# Reading the interface of a minibinder for an NTF2 family protein

Our target is a nuclear transport factor 2 family protein from Bacteroidota, possibly just one domain of it, and our binder is a helical protein of 87 residues. All structures and binding outcomes here come from computation rather than measurement.

Target: MKNFLFAIAILFIAQIESEAQTITDSRQIRETVFNYIEGWYSADTARMSKGIHLDLAKRGIVPSRDGKQTGMLKASYKEMMEWTSKKPNQFKDNTVKPNQIRISIIEIGLNVAVVRCKSPEYIDYLHLARLKSEWIILNAIWEPNFKK

Starting design: MSEEDKERFGDAERPYAGLWGKFYVETLADKIKESSDPEERRALAEELFEQLKLYFTPEEARELGRKIGDEELKRFIFRFADEAEAQ

A model of the two together, with the target as the first chain:
Amino acid sequence: MKNFLFAIAILFIAQIESEAQTITDSRQIRETVFNYIEGWYSADTARMSKGIHLDLAKRGIVPSRDGKQTGMLKASYKEMMEWTSKKPNQFKDNTVKPNQIRISIIEIGLNVAVVRCKSPEYIDYLHLARLKSEWIILNAIWEPNFKK
Amino acid sequence: MSEEDKERFGDAERPYAGLWGKFYVETLADKIKESSDPEERRALAEELFEQLKLYFTPEEARELGRKIGDEELKRFIFRFADEAEAQ
């Protein structure tokens, strides 16, 4: 009887700790994704570097202008940093507003996560990894955000 | 959707690869300039012209060409744009 009640208490405490970790992971994942996407729109390389891993693999899948074909665009960490540094700050020129960004965490595993990030120009599907106690973007696949 | 709505929320044609498309082809051009391997140069050039075909108007391709420091690549980009416009 006492051993049964002690075992129930252990399971309850373990459930509480699991829920706290999930909340912490969700907060950190969102922070990383906002650093990535707001870093891009604001031309902020410091934020971009906090969002993306040195081995980033990012691919855009984009229909041709005439709609008859689908092509692919590629970027690594180096390209993302270079392009972010030389683009206009789209928050400052008001072509994009921060409240137009929507982040949906699709799944959080033990050390990997899947996130969809919708912004005015892009729909990003992101793979994050927990490395050295930090969540960071390893892969991105995106398509244009065709507002319909 | 009105023309004003398109301009406010981003026209799909306007953000259609957006700055990404422009930066990607500029990066390809830079890699072609820095490569000494003929097979690598050919593969990069094929990718560059595929991007121009898929995503650029002739005038947009000429705008890219005006920024290109490699004179041989620049001439091919202008030729590509002229041929595409004639279609």
């Amino acid at each position: 009887m006492k051993n049964f009640l002690f075992a129930i208490a252990i399971l309850f405490i373990a459930q509480i700790e699991s829920e706290a970790q999930t909340i912490t992971d969700s907060r950190q994942i969102r922070e990383t994704v906002f650093n990535y996407i707001e870093g891009w729109y604001s031309a902020d390389t410091a934020r971009m570097s906090k969002g993306i891993h040195l081995d980033l693999a990012k691919r855009g899948i984009v229909p041709s202008r005439d709609g008859k074909q689908t092509g692919m665009l590629k970027a690594s960490y180096k390209e993302m940093m270079e392009w972010t540094s030389k683009k206009p700050n789209q928050f400052k020129d008001n072509t994009v507003k921060p409240n137009q960004i929507r982040i949906s965490i699709i799944e959080i595993g033990l050390n990997v996560a899947v996130v969809r990030c919708k912004s005015p120009e892009y729909i990003d599907y992101l793979h994050l990894a927990r490395l050295k106690s930090e969540w960071i973007i390893l892969n991105a696949i995106w398509e244009p955000n065709f507002k319909k | 959707m009105s023309e004003e709505d398109k301009e406010r929320f981003g026209d799909a044609e306007r953000p259609y690869a957006g700055l990404w498309g422009k930066f990607y082809v500029e990066t390809l051009a830079d890699k072609i300039k820095e490569s000494s391997d003929p097979e690598e140069r050919r593969a990069l050039a094929e990718e560059l012209f595929e991007q121009l075909k898929l995503y650029f108007t002739p005038e947009e391709a000429r705008e890219l060409g005006r920024k290109i420091g490699d004179e041989e690549l620049k001439r091919f980009i202008f030729r590509f744009a002229d041929e595409a416009e004639a279609q």

The binder's helix 2 lays Trp20, Phe23 and Tyr24 against a largely hydrophobic target surface that includes Trp40, Leu73, Trp83, Tyr122 and Trp142. Its Glu26 and Lys31 form salt bridges with target Lys86 and Glu79. From helix 3, Gln51 hydrogen-bonds to the backbone of target Met72, and Tyr55 to that of Val62 and Gly71. Binder Tyr16 and Leu54 meet the target loop around Ser64 and Arg65.

Each design is compared with the parent sequence, the best so far.

## Design 1: W20P/R41K

Does W20P/R41K improve complementarity at the interface?

Result: Yes, predicted binding improves, and this becomes the parent sequence.

Pro20 keeps target Trp40, Tyr122 and Trp142 but gives up tryptophan's reach to Lys58, Leu73, Ala75, Met80 and Trp83. A compact, rigid ring may suit this early position in helix 2. Binder residue 41 stays off the interface, though its contribution cannot be separated.

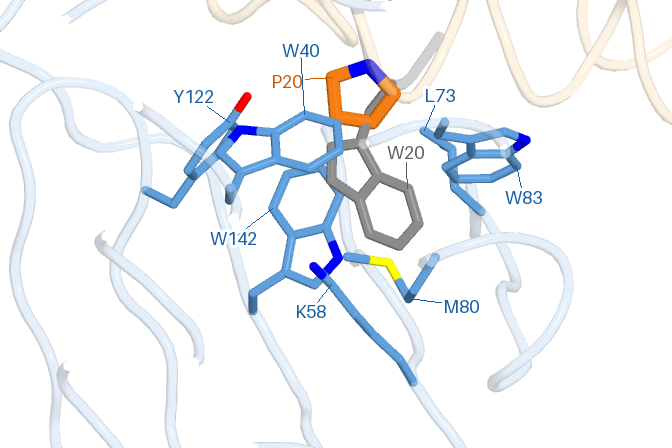
W20P beside target Trp40, Tyr122 and Trp142, with the old side chain gray, the new one orange and target residues blue. Only one of the repeated predictions is pictured each time, with dashes for its possible hydrogen bonds; some don't hold up in repeat predictions, and the text doesn't count them.

## Design 2: G21L/E26R

What does G21L/E26R do to the strength of the complex?

Result: Nothing notable is predicted, so the parent sequence stays.

Leu21 rests against target Leu73, which glycine only grazed, while binder Tyr55 loses that contact. Arg26, being positive, cannot keep the salt bridge to target Lys86. Gains and losses may cancel, or each may matter little.

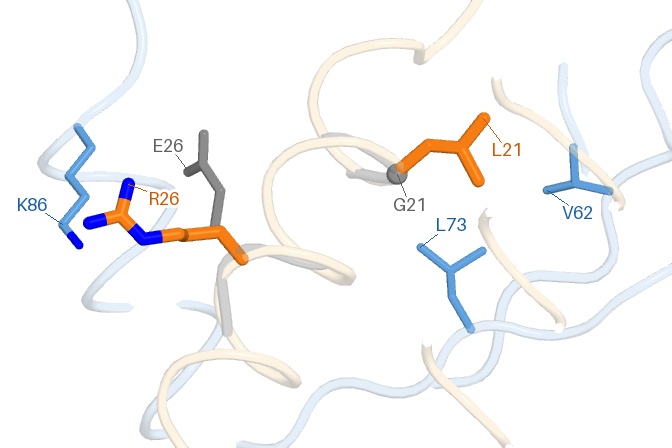
G21L and E26R with target Val62, Leu73 and Lys86.

## Design 3: A12L/F23L

If A12L/F23L went into the binder, would the complex be more or less stable?

Result: Less stable, by prediction; we discard it.

Phe23 spans target Trp40, Trp83, Lys86 and Lys87, whereas leucine reaches only Trp83, and the binder's Glu26 salt bridge also goes. Residue 12 makes no lasting contact, so the missing aromatic ring is the likelier cause.

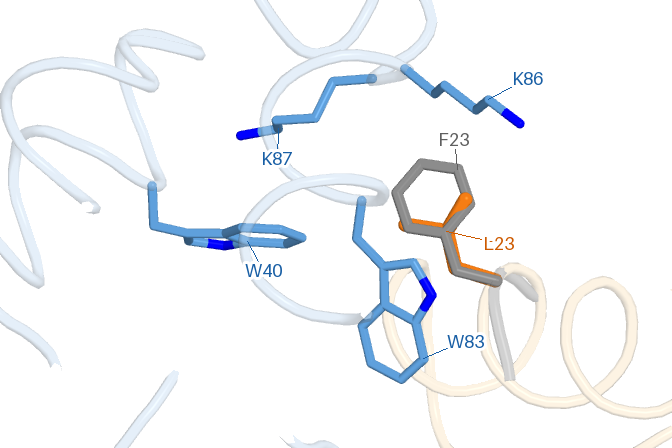
F23L among target Trp40, Trp83, Lys86 and Lys87.

## Design 4: P20F/K67R

Would you estimate that P20F/K67R improves, impairs or maintains binding?

Result: It likely impairs binding and is not kept.

Phe20 regains target Lys58, Leu73, Ala75 and Trp83 but leaves Trp40. Binder residue 67 remains clear of the target. Wider contact brings no predicted benefit here, and the contacts alone do not explain the decline.

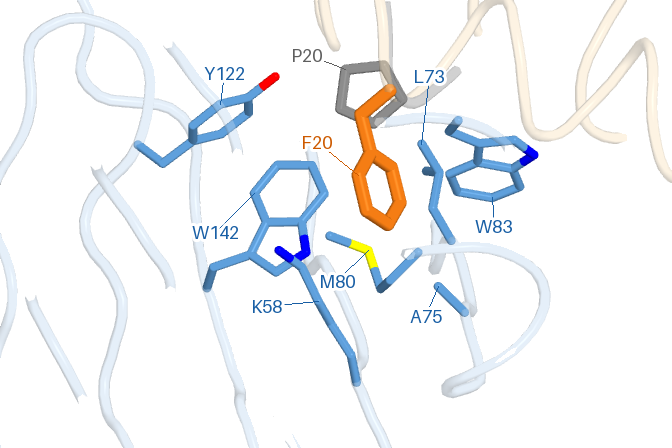
P20F near target Leu73, Trp83, Tyr122 and Trp142.

## Design 5: F23M/F56N

Is F23M/F56N harmful or helpful?

Result: Harmful, the prediction suggests; the parent sequence stands.

Met23 holds target Trp83, Lys86 and Lys87 but misses Trp40, and binder Glu26 loses its salt bridge. A flexible chain may substitute poorly for a flat ring. Asn56, like phenylalanine, only brushes target Arg65, but its polarity could affect the binder's own packing.

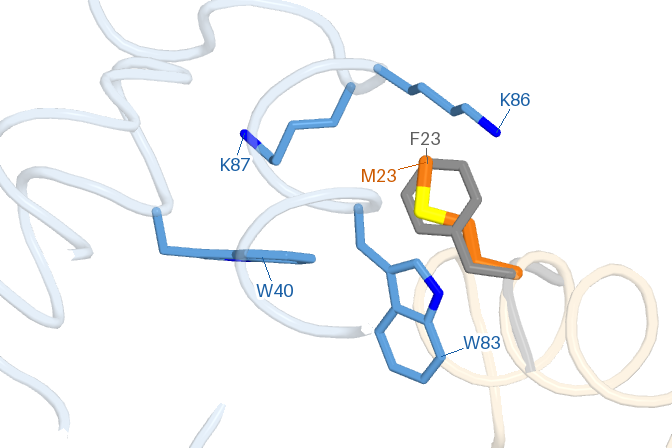
F23M with target Trp40, Trp83, Lys86 and Lys87.

## Design 6: D11G/Q51W

Does D11G/Q51W improve the fit to the target?

Result: No, predicted binding worsens sharply, and we drop it.

Trp51 leans on target Leu73 but loses glutamine's hydrogen bond to the Met72 backbone. Exposed strand backbone favors a well-placed polar partner, which may explain the cost. Gly11 makes no stable contact, though glycine could loosen helix 1.

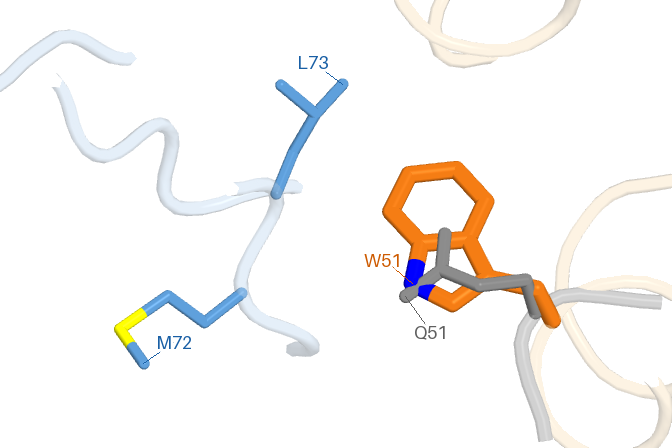
Q51W beside target Met72 and Leu73.

## Design 7: Q51Y/Y55Q

What does Q51Y/Y55Q do to the strength of the complex?

Result: It greatly weakens the modelled complex and is set aside.

Tyr51 touches target Met72 and Leu73 without the hydrogen bond. Gln55 bonds to the backbone of target Pro63, abandoning tyrosine's bonds to Val62 and Gly71 and its ring packing. Swapping the two side chains apparently preserves neither one's role.

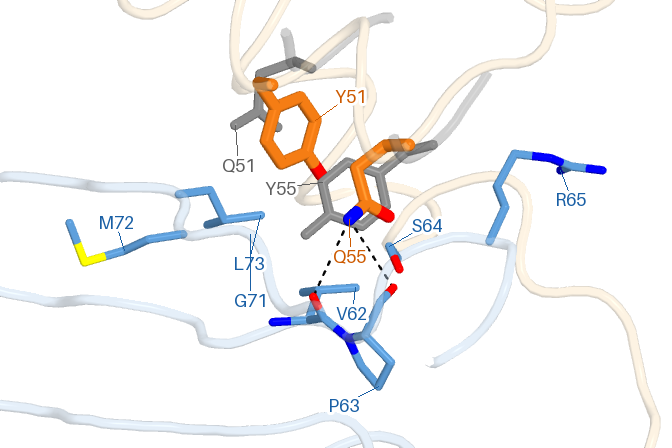
Q51Y and Y55Q with target Val62, Pro63, Gly71, Met72 and Leu73.

## Design 8: E13M/P20F

With E13M/P20F, would the complex be more or less stable?

Result: About equally stable in the prediction, so we keep the parent sequence.

Phe20 again spreads widely, now adding a backbone hydrogen bond to target Tyr122, and Met13 skims target Leu73. Meanwhile binder Phe23, Glu26 and Thr27 lose target Trp40, Lys86 and Glu79, respectively. Comparison with design 4 suggests that Phe20's outcome depends on the accompanying substitution.

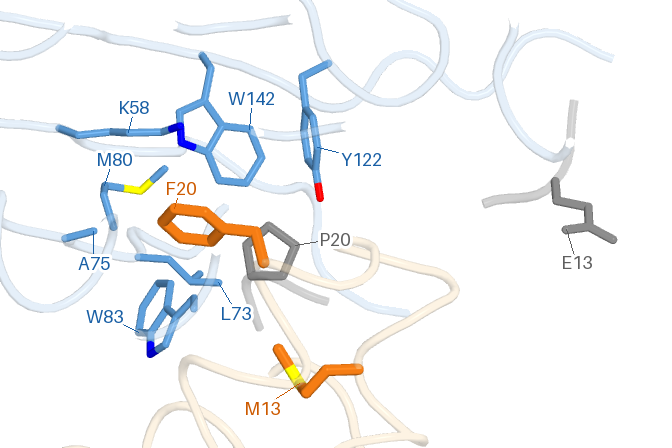
P20F and E13M with target Leu73, Trp83, Tyr122 and Trp142.

## Design 9: E47I/Q51I

Do you expect E47I/Q51I to improve, impair or maintain binding?

Result: It likely impairs binding severely and is rejected.

Ile51 trades the hydrogen bond to target Met72 for contact with Leu73, and Ile47 loses glutamate's faint touch on Met72. The binder shifts, with its Leu19 and Glu26 leaving target Lys87 and Lys86. These polar helix 3 residues may help set its position.

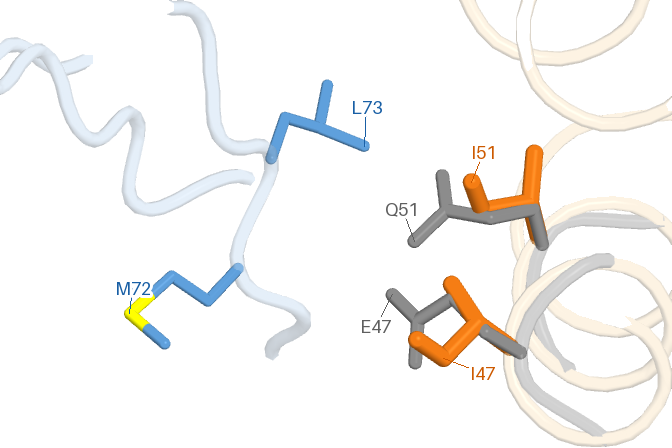
Q51I and E47I near target Met72 and Leu73.

## Design 10: F23A/Y24F

Is F23A/Y24F harmful or helpful?

Result: Very harmful to predicted binding; we leave it behind.

Phe24 retains tyrosine's contacts with target Leu73, Lys74 and Trp83. Ala23 keeps only Trp83, and the binder's Glu26 salt bridge disappears. Together with the leucine and methionine designs, this points toward the ring at 23, without clearing Y24F.

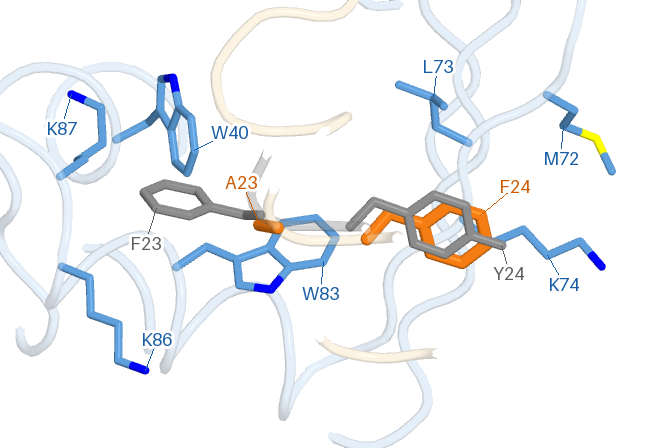
F23A and Y24F with target Trp40, Leu73, Lys74, Trp83 and Lys86.

## Design 11: P20F/E47F

Does P20F/E47F improve complementarity with the target?

Result: No, computed binding is much worse, and the parent sequence remains.

Phe20 reaches every target residue that the original tryptophan did, but binder Glu26 and Thr27 lose target Lys86 and Glu79. Phe47 finds no lasting partner. Since design 8 tolerates Phe20 and similar losses, replacing Glu47 may contribute.

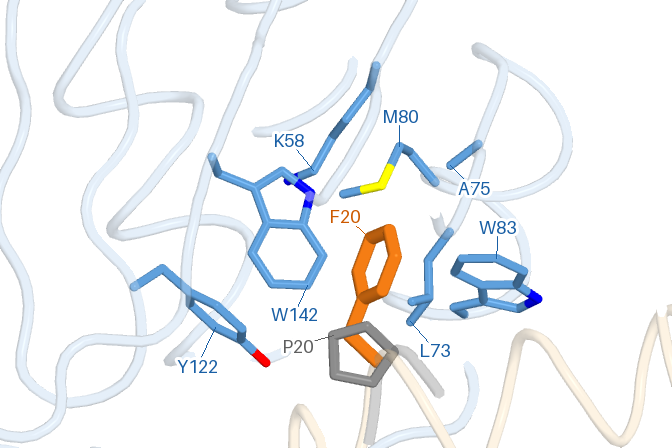
P20F amid target Lys58, Leu73, Met80, Trp83, Tyr122 and Trp142.

## Design 12: E13I/L54R

What does E13I/L54R do to the strength of the complex?

Result: Little change is predicted, and it is not adopted.

Arg54 exchanges target Gln69 for Gly71 while keeping Ser64 and the backbone-to-backbone hydrogen bond with Arg65. That bond needs no particular side chain, which may explain the tolerance. Ile13 stays off the target, and binder Tyr55 lets go of target Val62.

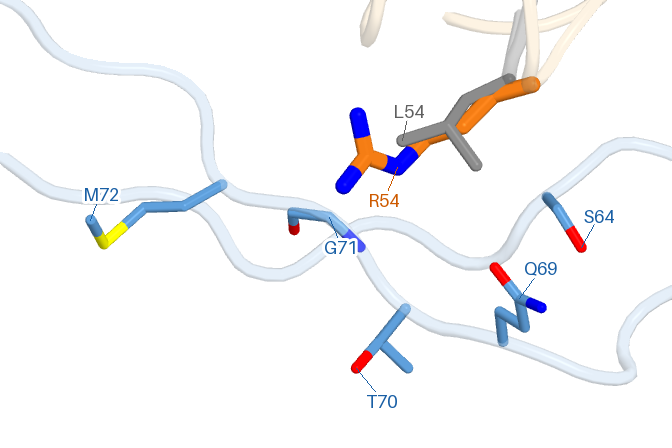
L54R beside target Ser64, Gln69 and Gly71.

## Design 13: Y24I/E26R

Would Y24I/E26R make the complex more or less stable?

Result: Far less stable, as modelled; we discard it.

Ile24 keeps target Leu73 and Trp83 but loses Lys74, and Arg26 breaks the bridge to target Lys86. Because design 2 tolerates E26R, suspicion falls on position 24, where branched isoleucine offers less surface than a ring and suits a helix poorly.

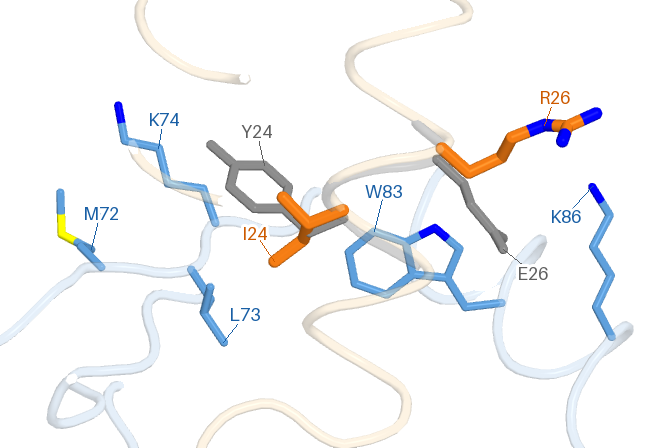
Y24I and E26R with target Leu73, Lys74, Trp83 and Lys86.

## Design 14: A29V/R75E

Would you estimate that A29V/R75E improves, impairs or maintains binding?

Result: It likely improves binding and becomes the parent sequence.

Neither binder position, in helix 2 or helix 5, holds a target contact before or after, so the interface does not explain this. Altered internal packing or overall charge is possible.

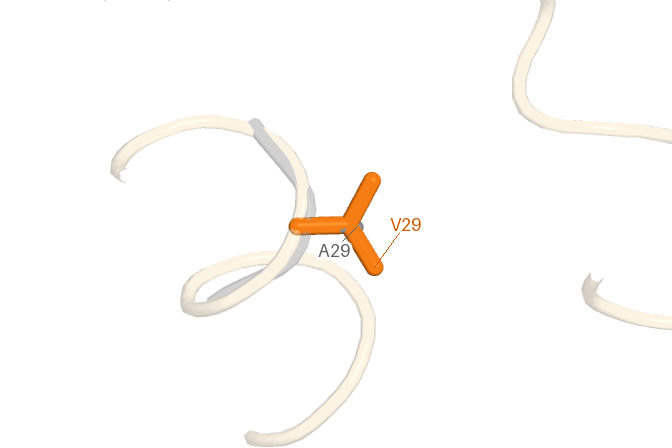
A29V, with no target residue close enough to draw.

## Design 15: Q51F/Y55F

Is Q51F/Y55F harmful or helpful?

Result: Harmful, according to the prediction, and not carried forward.

Phe51 meets target Leu73 but cannot hydrogen-bond to Met72. Phe55 still lies against target Val62 and Ser64 and gains a backbone bond to Arg65, but lacks the hydroxyl that bonded to Val62 and Gly71. Hydrophobic contact seems not to repay the lost polar interactions.

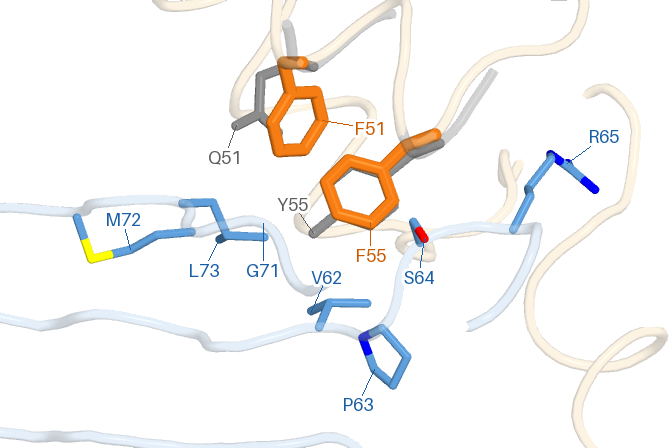
Q51F and Y55F with target Val62, Ser64, Arg65, Gly71, Met72 and Leu73.

## Design 16: G21R/Y55I

Does G21R/Y55I improve complementarity at the interface?

Result: No, predicted binding falls steeply; the parent sequence stays.

Arg21, like glycine, only grazes target Leu73. Ile55 touches just target Val62, losing Ser64, Leu73 and both hydrogen bonds. Removing ring and hydroxyl together is a plausible cause, although arginine's bulk and charge could add to it.

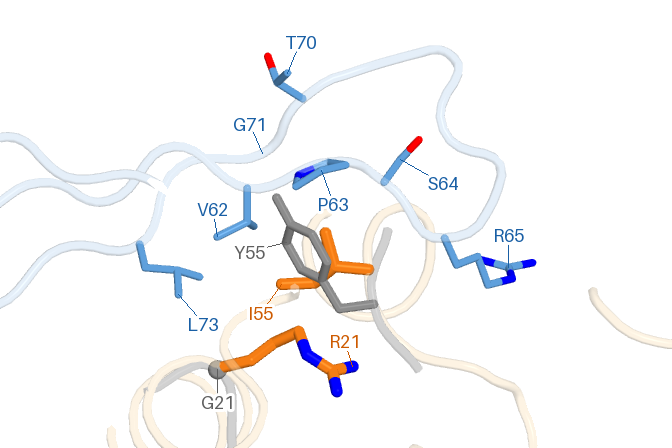
Y55I and G21R near target Val62, Ser64, Gly71 and Leu73.

## Design 17: R14F/Q51D

What does R14F/Q51D do to the strength of the complex?

Result: A large weakening is predicted, so we reject it.

Binder residue 14 has no persistent contact in either form, and Asp51 loses touch with the target. Aspartate is shorter than glutamine and cannot donate a hydrogen bond, so polarity alone seems insufficient to engage target Met72.

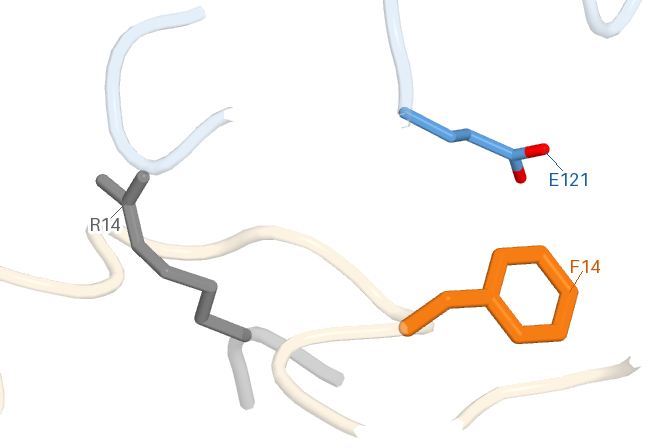
R14F near target Glu121, with the old binder laid onto the new pose.

## Design 18: E13V/K33A

If E13V/K33A went into the binder, would the complex be more or less stable?

Result: More stable, by prediction, and it becomes the parent sequence.

Neither position contacts the target consistently, so any effect is probably indirect. Binder Tyr16 gains a hydrogen bond to target Arg65, and Leu54 moves from target Gln69 to Gly71. Binder Thr27 leaves target Glu79, and Tyr55 loses its bond to target Val62. These mixed changes give no clear explanation.

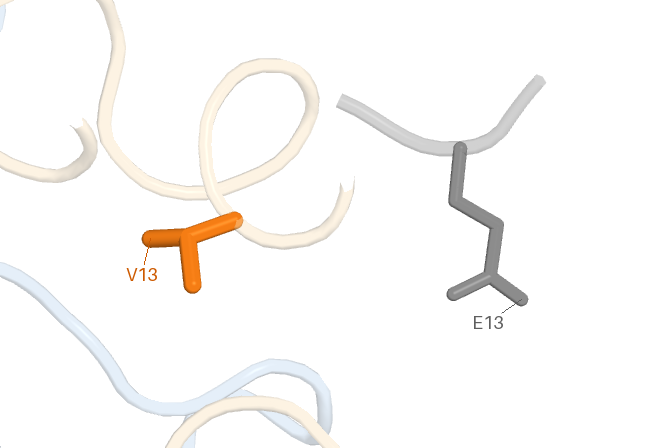
E13V with the old binder laid onto the new pose and no target residue close enough to draw.

## The best design and what the target favors

Design 18 is the best overall, carrying E13V/W20P/A29V/K33A/R41K/R75E. Its predicted binding is far better than the starting design's, and its interface is modelled with confidence.

Final design: MSEEDKERFGDAVRPYAGLPGKFYVETLVDKIAESSDPEEKRALAEELFEQLKLYFTPEEARELGRKIGDEELKEFIFRFADEAEAQ

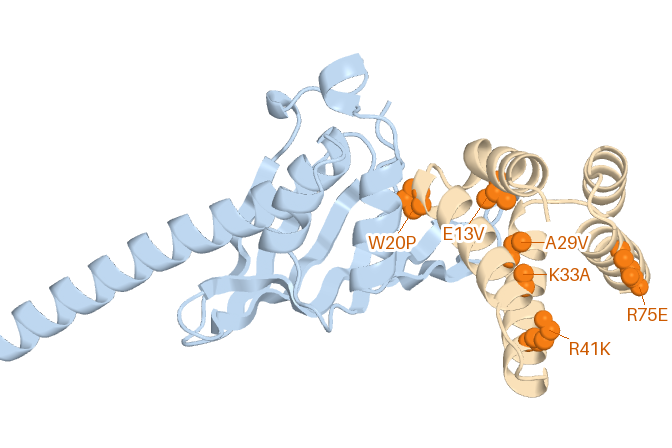
The whole final complex, with the target pale blue, the binder pale orange and side chains that differ from the start as orange spheres.

Substitutions always come in pairs here, so lessons about single positions are inferences. On helix 2, the predictions favor compact Pro20 against target Trp40, Tyr122 and Trp142, aromatic Phe23 across Trp40, Trp83, Lys86 and Lys87, and Tyr24 over Leu73, Lys74 and Trp83.

On helix 3, they favor Gln51 bonding to the backbone of target Met72: every design replacing it fares worse. The same holds for replacing Tyr55 or Glu47, although neither is among the final model's main contacts. Position 54 bonds through its backbone to target Arg65 and appears more permissive.

Around the edge, binder Tyr16 and Glu60 also engage target Arg65, while binder Glu26 and Lys31 pair with target Lys86 and Glu79. The Glu26 bridge can be lost without a net predicted penalty.

The predictions argue against nonaromatic side chains at 23 and 24, against hydrophobic residues or aspartate at 51, and against enlarging position 20 merely to touch more of the target.